# Fitting a nanobody to archaeal ribosomal protein uL23

The target is uL23, a protein of the large ribosomal subunit in Archaea, and the binder is a 124-residue nanobody.

Target sequence: MKDYDVLINPLTTEKSVRLMESQNKLVFVVSPKSTKLEVKKAVETMFNVKVEKVNTQIQKGRKVALITLGADFSAMDIATKLGIL

Starting nanobody: QVQLQESGGGLVQAGDSLRLSCAASGRTSSIKTMGWFRQAPGKEREFVAGILWSIGNTHYADFVKGRFTISRDNVKNTVYLQMNSLKPEDTAVYYCAASRRFVKLLDVSDVDYWGQGTQVTVSS

Folding the sequences together gives this model.
Amino acid sequence: MKDYDVLINPLTTEKSVRLMESQNKLVFVVSPKSTKLEVKKAVETMFNVKVEKVNTQIQKGRKVALITLGADFSAMDIATKLGIL
Amino acid sequence: QVQLQESGGGLVQAGDSLRLSCAASGRTSSIKTMGWFRQAPGKEREFVAGILWSIGNTHYADFVKGRFTISRDNVKNTVYLQMNSLKPEDTAVYYCAASRRFVKLLDVSDVDYWGQGTQVTVSS
Repeated sequence: MKDYDVLINPLTTEKSVRLMESQNKLVFVVSPKSTKLEVKKAVETMFNVKVEKVNTQIQKGRKVALITLGADFSAMDIATKLGIL
Repeated sequence: QVQLQESGGGLVQAGDSLRLSCAASGRTSSIKTMGWFRQAPGKEREFVAGILWSIGNTHYADFVKGRFTISRDNVKNTVYLQMNSLKPEDTAVYYCAASRRFVKLLDVSDVDYWGQGTQVTVSS
């Protein structure tokens, strides 16, 4: 599955911003058919980062991935570069 | 693949307004960012405005100074550039641009797909 098919859109809620700041996590809506490994690979390739951990959950009928970046990478810096913040 | 088709260009007088449209077709679910660039004769293509497709966040080149507004219609897969208070220095070919990456489209290297361009000419 191609990276642009795995990652659908970032979440920009207040909770998501707190996760970026406090836990170094990005939050994305992802393809329902994607695996955690595909999410990890898509994020690493698209943003040129290392991913430490991926957790997924269902929110309002959507698959949501919480993506913890490695300590050398900043979720806040990535979000700023994307224009989310 | 993705195809982009611009419309709405033309000849106007300084102070006039013009609205450009860019319709995306093909594999549009892969598009993450869309925007507009322009190229005046003898100049390099330069960023004008961009919009993050799914969330609607917008960003503009400094020379815009509030005169242009980018917007989207997700149902029609179309972006618009409303250009107000046009000046002769805005004369250029305006290009629709799209990326499959979550990027601001600040540079031509960020662009995966280009439209054919639409001419905007502003007479004094």

The site combines helical residues of the target (Y4, D5, M46, F47 and T80 to L82), strand residues (I8 to P10 and F28) and loop residues (L7, T12 and G83 to L85). All structures and binding effects described here come from computation rather than experiment.

Numbering runs sequentially along each chain, with no antibody scheme. Substitutions are always in the nanobody, and each variant is built on and compared with the current lead, the best design so far.

## 1. V103F

Problem: How is binding affected by V103F?

Solution: Negatively, the prediction says. V103, in CDR3, only grazes the target's L82. Phenylalanine reaches target F47 and K81, and the binder's F102 picks up target I8, but the binder's N57 loses its hydrogen bond to the I84 backbone. The bulky ring may gain its contacts by shifting the rest of the interface. The starting design remains the lead.

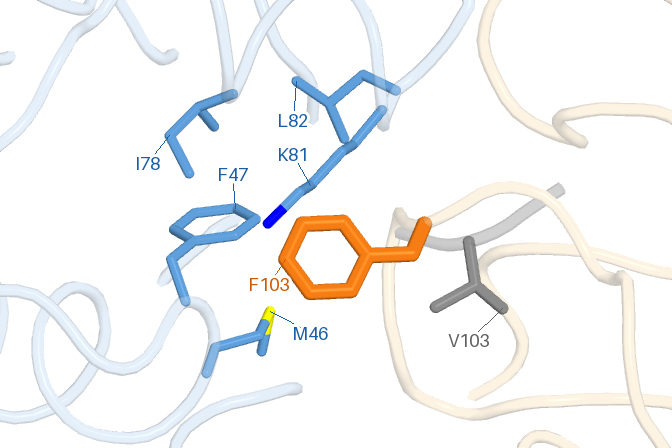
V103F, with the old side chain in gray, the new one in orange and target residues, including F47, K81 and L82, in blue. Dashes in these pictures mark polar contacts in a single prediction; the text goes by what most predictions agree on, which may be fewer bonds.

## 2. S99A+L105V

Problem: Is the S99A+L105V variant a stronger binder than the current lead?

Solution: Yes, it is predicted to be stronger. Neither CDR3 position makes lasting contact with the target, before or after, so contacts do not explain the gain. The smaller side chains might help the loop settle, though neither can be credited alone. Both are carried forward.

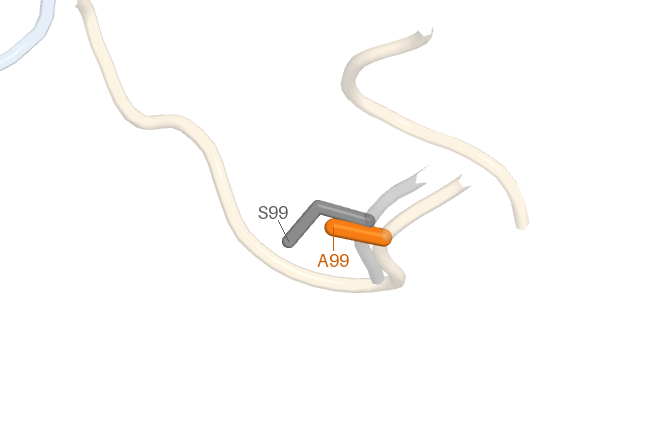
S99A, with no target residue near enough to be drawn.

## 3. R101G+V108T

Problem: Would R101G+V108T help or hurt the interaction with the target?

Solution: It is expected to hurt. R101, in CDR3, lies against target M46 and hydrogen-bonds to its backbone, whereas glycine hardly reaches it. Position 108 stays off the interface either way. Losing the arginine's hold is the likelier cause, but the substitutions are not tested separately. The lead is unchanged.

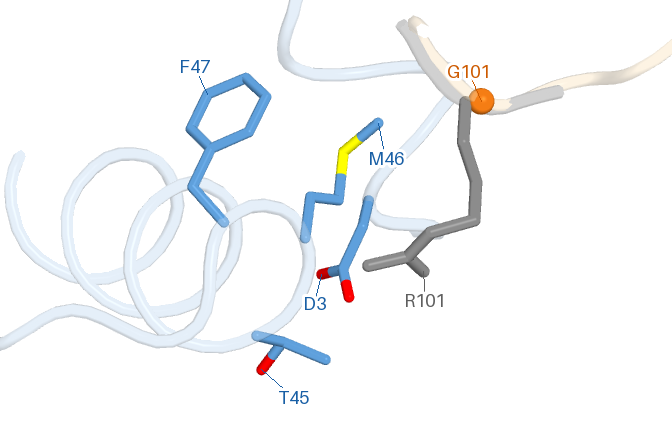
R101G near target D3, T45, M46 and F47.

## 4. F102Y+V103Y

Problem: What does F102Y+V103Y do to binding?

Solution: Predicted binding falls sharply. In the lead, CDR3's F102 nestles among target N9, P10, F28, M46 and F47, while V103 skims L82. The double tyrosine variant yields no reliable model of the complex. A hydroxyl may be costly in the mostly nonpolar pocket around 102, a ring may crowd 103, or both. The pair is dropped.

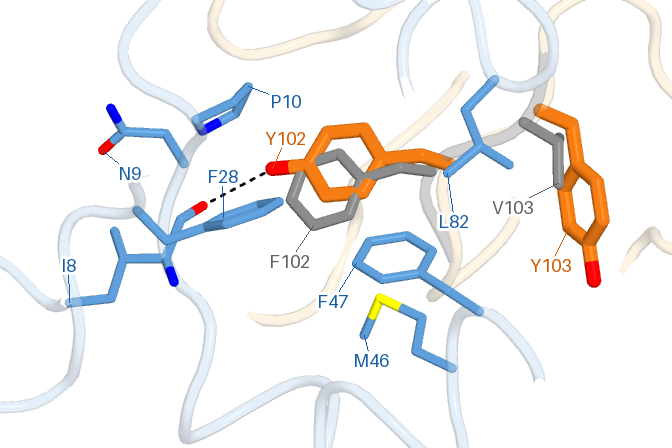
F102Y+V103Y with target residues including P10, F28, M46, F47 and L82.

## 5. F102W

Problem: Does F102W make a stronger binder than the current lead?

Solution: No, a weaker one in the prediction. Tryptophan keeps the phenylalanine's partners and adds target L7, I8 and L82, while the binder's K104 gains a hydrogen bond to the T80 backbone. These extra contacts do not explain the decline; perhaps the larger ring strains the loop as it stands. The lead keeps F102.

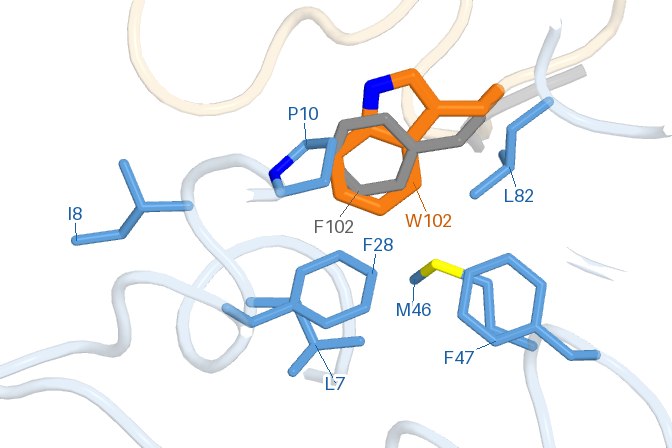
F102W among target L7, I8, P10, F28, M46, F47 and L82.

## 6. V103P

Problem: Would V103P help or hurt?

Solution: It is predicted to hurt badly. Proline brushes target L82 much as valine does, but the binder's neighboring F102 loses contact with target N9. Proline restricts the backbone and removes an amide hydrogen, which may distort the loop right beside the pocket. It is not kept.

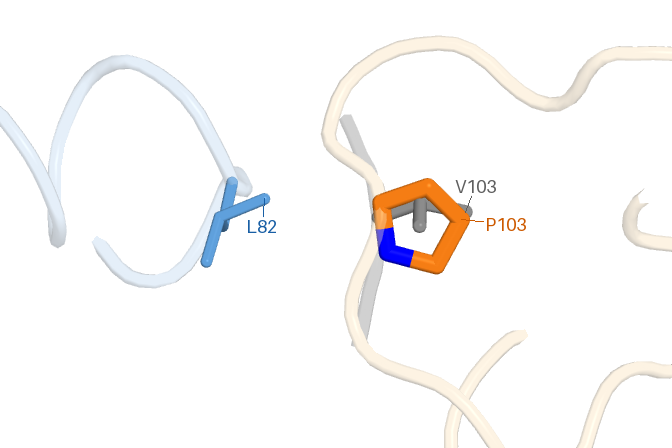
V103P beside target L82.

## 7. F102L

Problem: How does binding respond to F102L?

Solution: Very negatively, as modelled. With leucine replacing the ring that sits against target P10, F28, M46 and F47, the nanobody cannot be placed with confidence. Leucine is still hydrophobic, so the pocket probably also needs the size and flat face of an aromatic side chain. The lead stands.

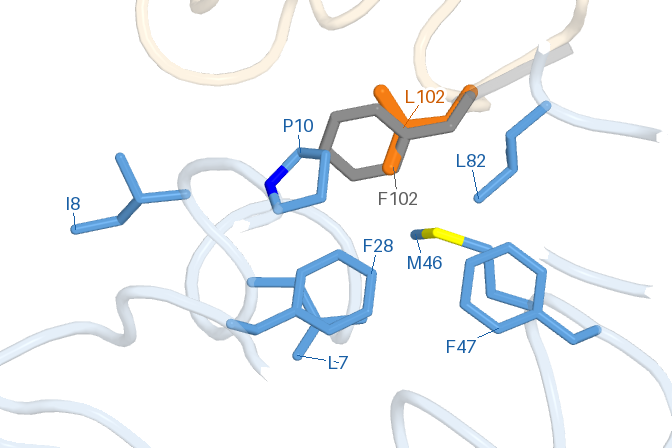
F102L with target residues including P10, F28, M46 and F47.

## 8. R100T

Problem: Is the R100T variant a stronger binder than the current lead?

Solution: No, it is predicted to be much weaker. R100, in CDR3, both rests against target Y4 and hydrogen-bonds to it, a pairing that suits arginine's long chain and flat, polar tip. Threonine is probably too short for either role, and the variant has no dependable binding geometry. R100 stays.

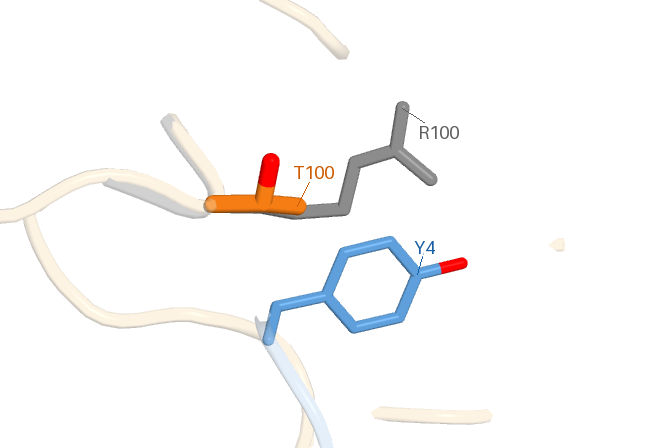
R100T near target Y4.

## 9. S30K

Problem: Would S30K help or hurt the interaction?

Solution: The calculation has it hurting considerably. Serine and lysine at this CDR1 position both touch target Y4, so the contacts give no clear reason. One possibility is that another positive charge is unwelcome where the binder's K32 and R100 already converge on that tyrosine. The lead retains serine.

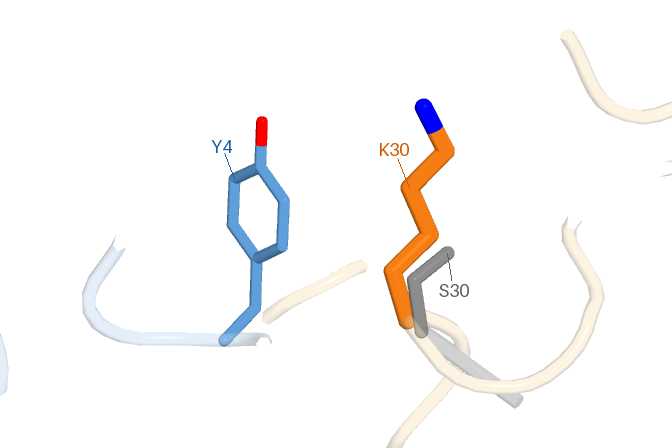
S30K beside target Y4.

## 10. V103A

Problem: How is binding affected by V103A?

Solution: Positively, according to the prediction. Alanine, like valine, makes only glancing contact with target L82, so the gain does not come from a new contact. Given the results with phenylalanine and proline, this position seems to prefer a small residue that leaves the backbone free to adjust. V103A joins S99A+L105V in the lead.

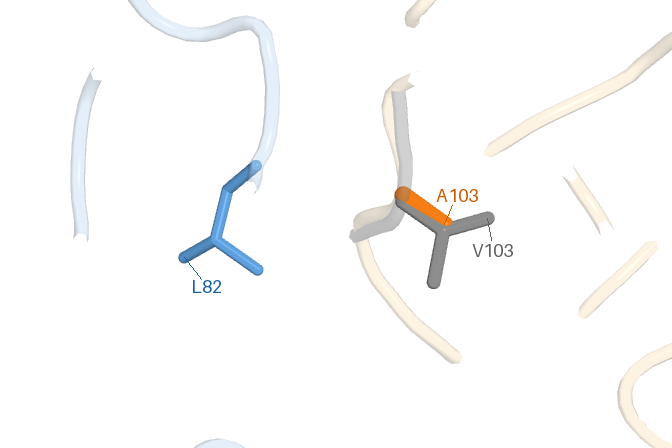
V103A beside target L82.

## 11. K32W

Problem: Does K32W give a stronger binder than the current lead?

Solution: No, the expected binding is far weaker. K32, in CDR1, lies along target Y4 and hydrogen-bonds to the backbone of Y4, L7 and I8. Lysine's charged amine is well suited to a cluster of carbonyl oxygens. Tryptophan presumably cannot reproduce that arrangement, and no convincing complex emerges. K32 is retained.

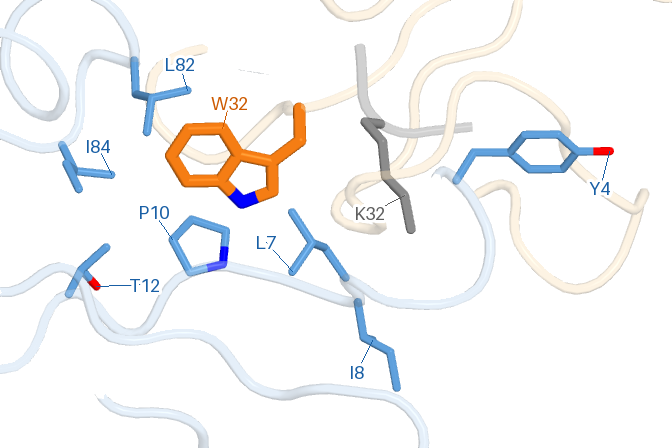
K32W with target residues including Y4, L7 and I8.

## 12. R27I+R100W

Problem: Would R27I+R100W help or hurt?

Solution: It would hurt greatly, by prediction. Isoleucine removes the salt bridge between CDR1's R27 and target D5. Tryptophan at 100 still meets target Y4, but without the hydrogen bond. The binder's S30 gains a hydrogen bond to D5, yet K32 loses its bond to the I8 backbone and L52 parts from I84. The disturbance thus spreads across the site, and neither substitution can be blamed alone. Both are discarded.

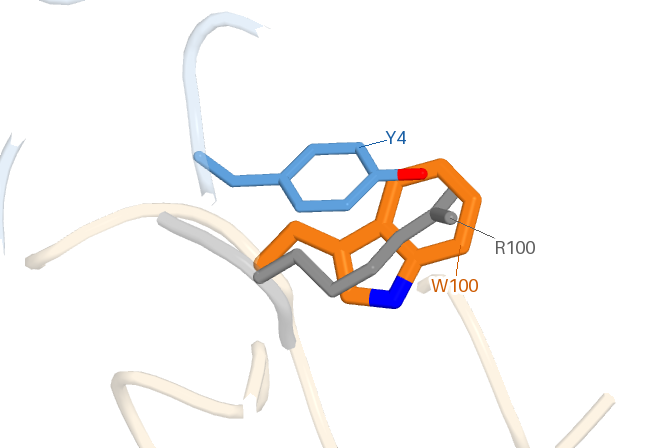
R100W beside target Y4.

## 13. L52R

Problem: What does L52R do to binding?

Solution: It weakens predicted binding severely. L52, in CDR2, covers target G83 and I84, a nonpolar fit against the loop at the end of the chain. With arginine there is no trustworthy docked structure, plausibly because a long, charged side chain has to be buried without a partner. Leucine stays.

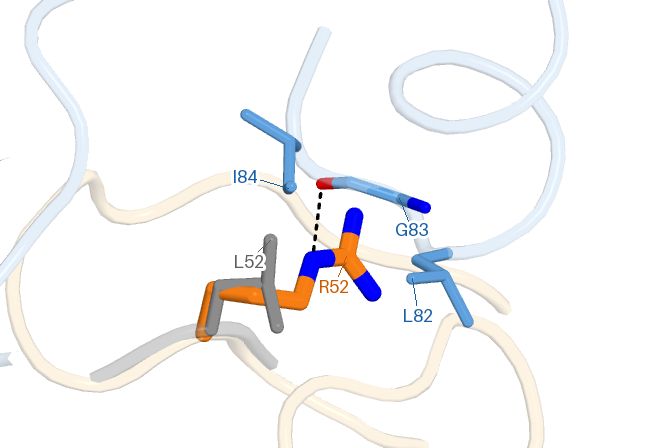
L52R near target L82, G83 and I84.

## 14. K104P

Problem: Is the K104P variant a stronger binder than the current lead?

Solution: No, it is computed to be much weaker. K104, in CDR3, touches target G83 and forms a backbone-to-backbone hydrogen bond with L82. Proline contacts L82, but has no amide hydrogen to donate and the bond disappears. The binder's L52 also loses G83 and I84, and K32 loses I8, suggesting that the backbone at 104 helps align the other loops. The lead is unchanged.

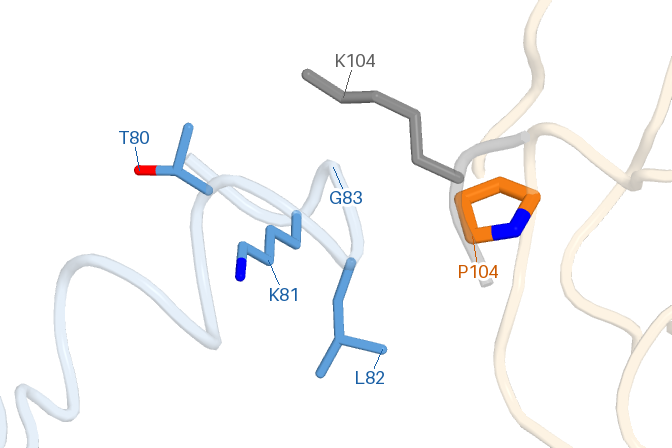
K104P near target T80, K81, L82 and G83.

## 15. F102W

Problem: Would F102W help or hurt, now that the lead carries A103?

Solution: This time it is predicted to help. Tryptophan keeps target P10, F28, M46 and F47, gives up N9 and adds L7 and I8, while the binder's I55 gains contact with I84. The only sequence difference from variant 5 is alanine at 103, which may leave the loop room to seat the larger ring. A substitution's value can depend on its neighbor. F102W enters the lead.

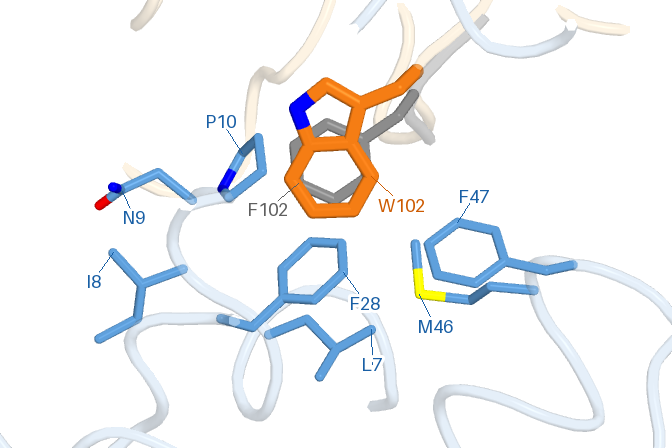
F102W among target L7, I8, N9, P10, F28, M46 and F47.

## 16. S54D+I55F

Problem: How is binding affected by S54D+I55F?

Solution: Very negatively, in the model. In CDR2, S54 sits against target N9, and I55 against P10, T12 and I84. After the change, the binding position is too uncertain to read contacts from. Aspartate's charge or phenylalanine's bulk could each spoil this close fit, and the pair does not tell us which. Neither is kept.

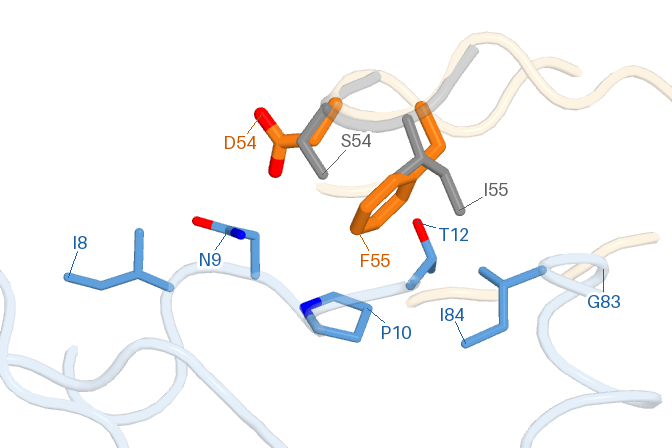
S54D+I55F with target residues including N9, P10, T12 and I84.

## 17. N57L

Problem: Does N57L make a stronger binder than the current lead?

Solution: No, a far weaker one is predicted. N57, in CDR2, hydrogen-bonds to the backbone of target G83 and I84. Leucine is similar in size but lacks the polar amide, and the variant finds no credible placement. This spot appears to need hydrogen bonding as well as shape. N57 remains.

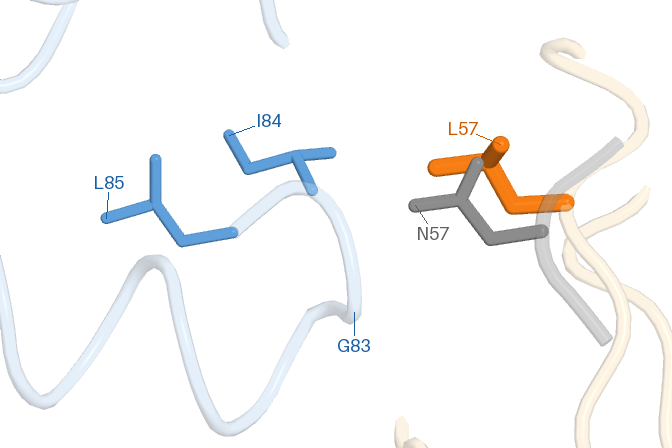
N57L near target G83, I84 and L85.

## 18. R27Y

Problem: Would R27Y help or hurt the interaction with the target?

Solution: Neither, really: predicted binding is about the same. In the current lead, R27 has only a marginal contact with target D5 in place of its earlier salt bridge. Tyrosine hydrogen-bonds to D5 with no evident gain, suggesting that this edge of the site now contributes little. The lead keeps arginine.

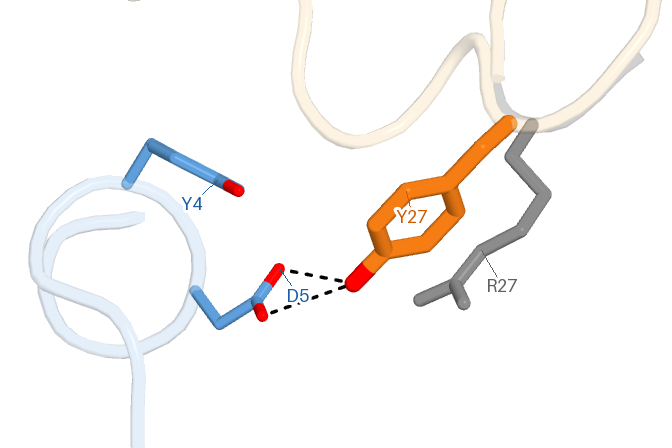
R27Y near target Y4 and D5.

## 19. W102V

Problem: How does binding respond to W102V?

Solution: The predicted loss is large. W102 spans target L7, I8, P10, F28, M46 and F47, and with valine the complex can no longer be modelled reliably. Like leucine before it, valine probably leaves too much of the pocket empty. Tryptophan stays.

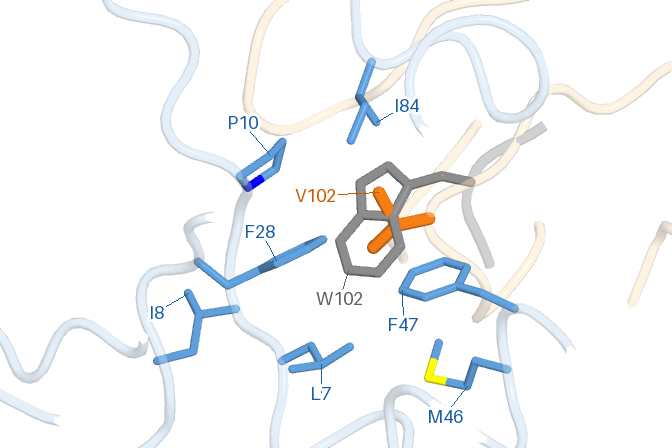
W102V with target residues including L7, I8, P10, F28, M46 and F47.

## The final design

The best design is variant 15, which carries S99A+F102W+V103A+L105V, all in CDR3. It is predicted to bind far better than the starting nanobody, and its interface is modelled with confidence.

Final sequence: QVQLQESGGGLVQAGDSLRLSCAASGRTSSIKTMGWFRQAPGKEREFVAGILWSIGNTHYADFVKGRFTISRDNVKNTVYLQMNSLKPEDTAVYYCAAARRWAKVLDVSDVDYWGQGTQVTVSS

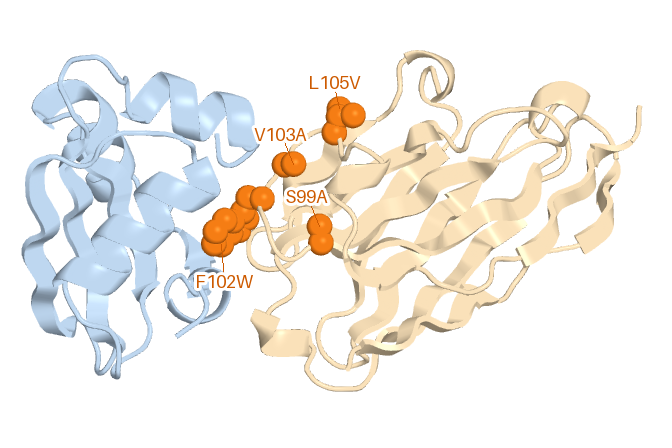
The whole final complex, with the target in pale blue, the binder in pale orange and side chains that differ from the start as orange spheres.

## What uL23 wants from a binder

The predictions favor a large aromatic side chain at binder position 102, filling the pocket lined by target L7, I8, P10, F28, M46 and F47. Tryptophan does best when alanine follows at 103, while phenylalanine is preferred next to valine. Away from the interface, A99 and V105 are favored as a pair.

Around the pocket, the models favor polar groups that meet specific partners: K32 at the target backbone of Y4, L7 and I8, N57 at the backbone of G83 and I84, and R100 at Y4, with a small serine nearby at 30. Nonpolar L52 covers target G83 and I84. S54 with I55, R101 and K104 are also best left in place, while position 27 accepts arginine or tyrosine.

The predictions argue against smaller aliphatic residues at 102, a bulky ring at 103, proline at 103 or 104, added positive charge at 30 or 52, and hydrophobic replacements for K32 or N57. Extra contacts alone are a poor guide, since they can accompany a loss in predicted binding as well as a gain.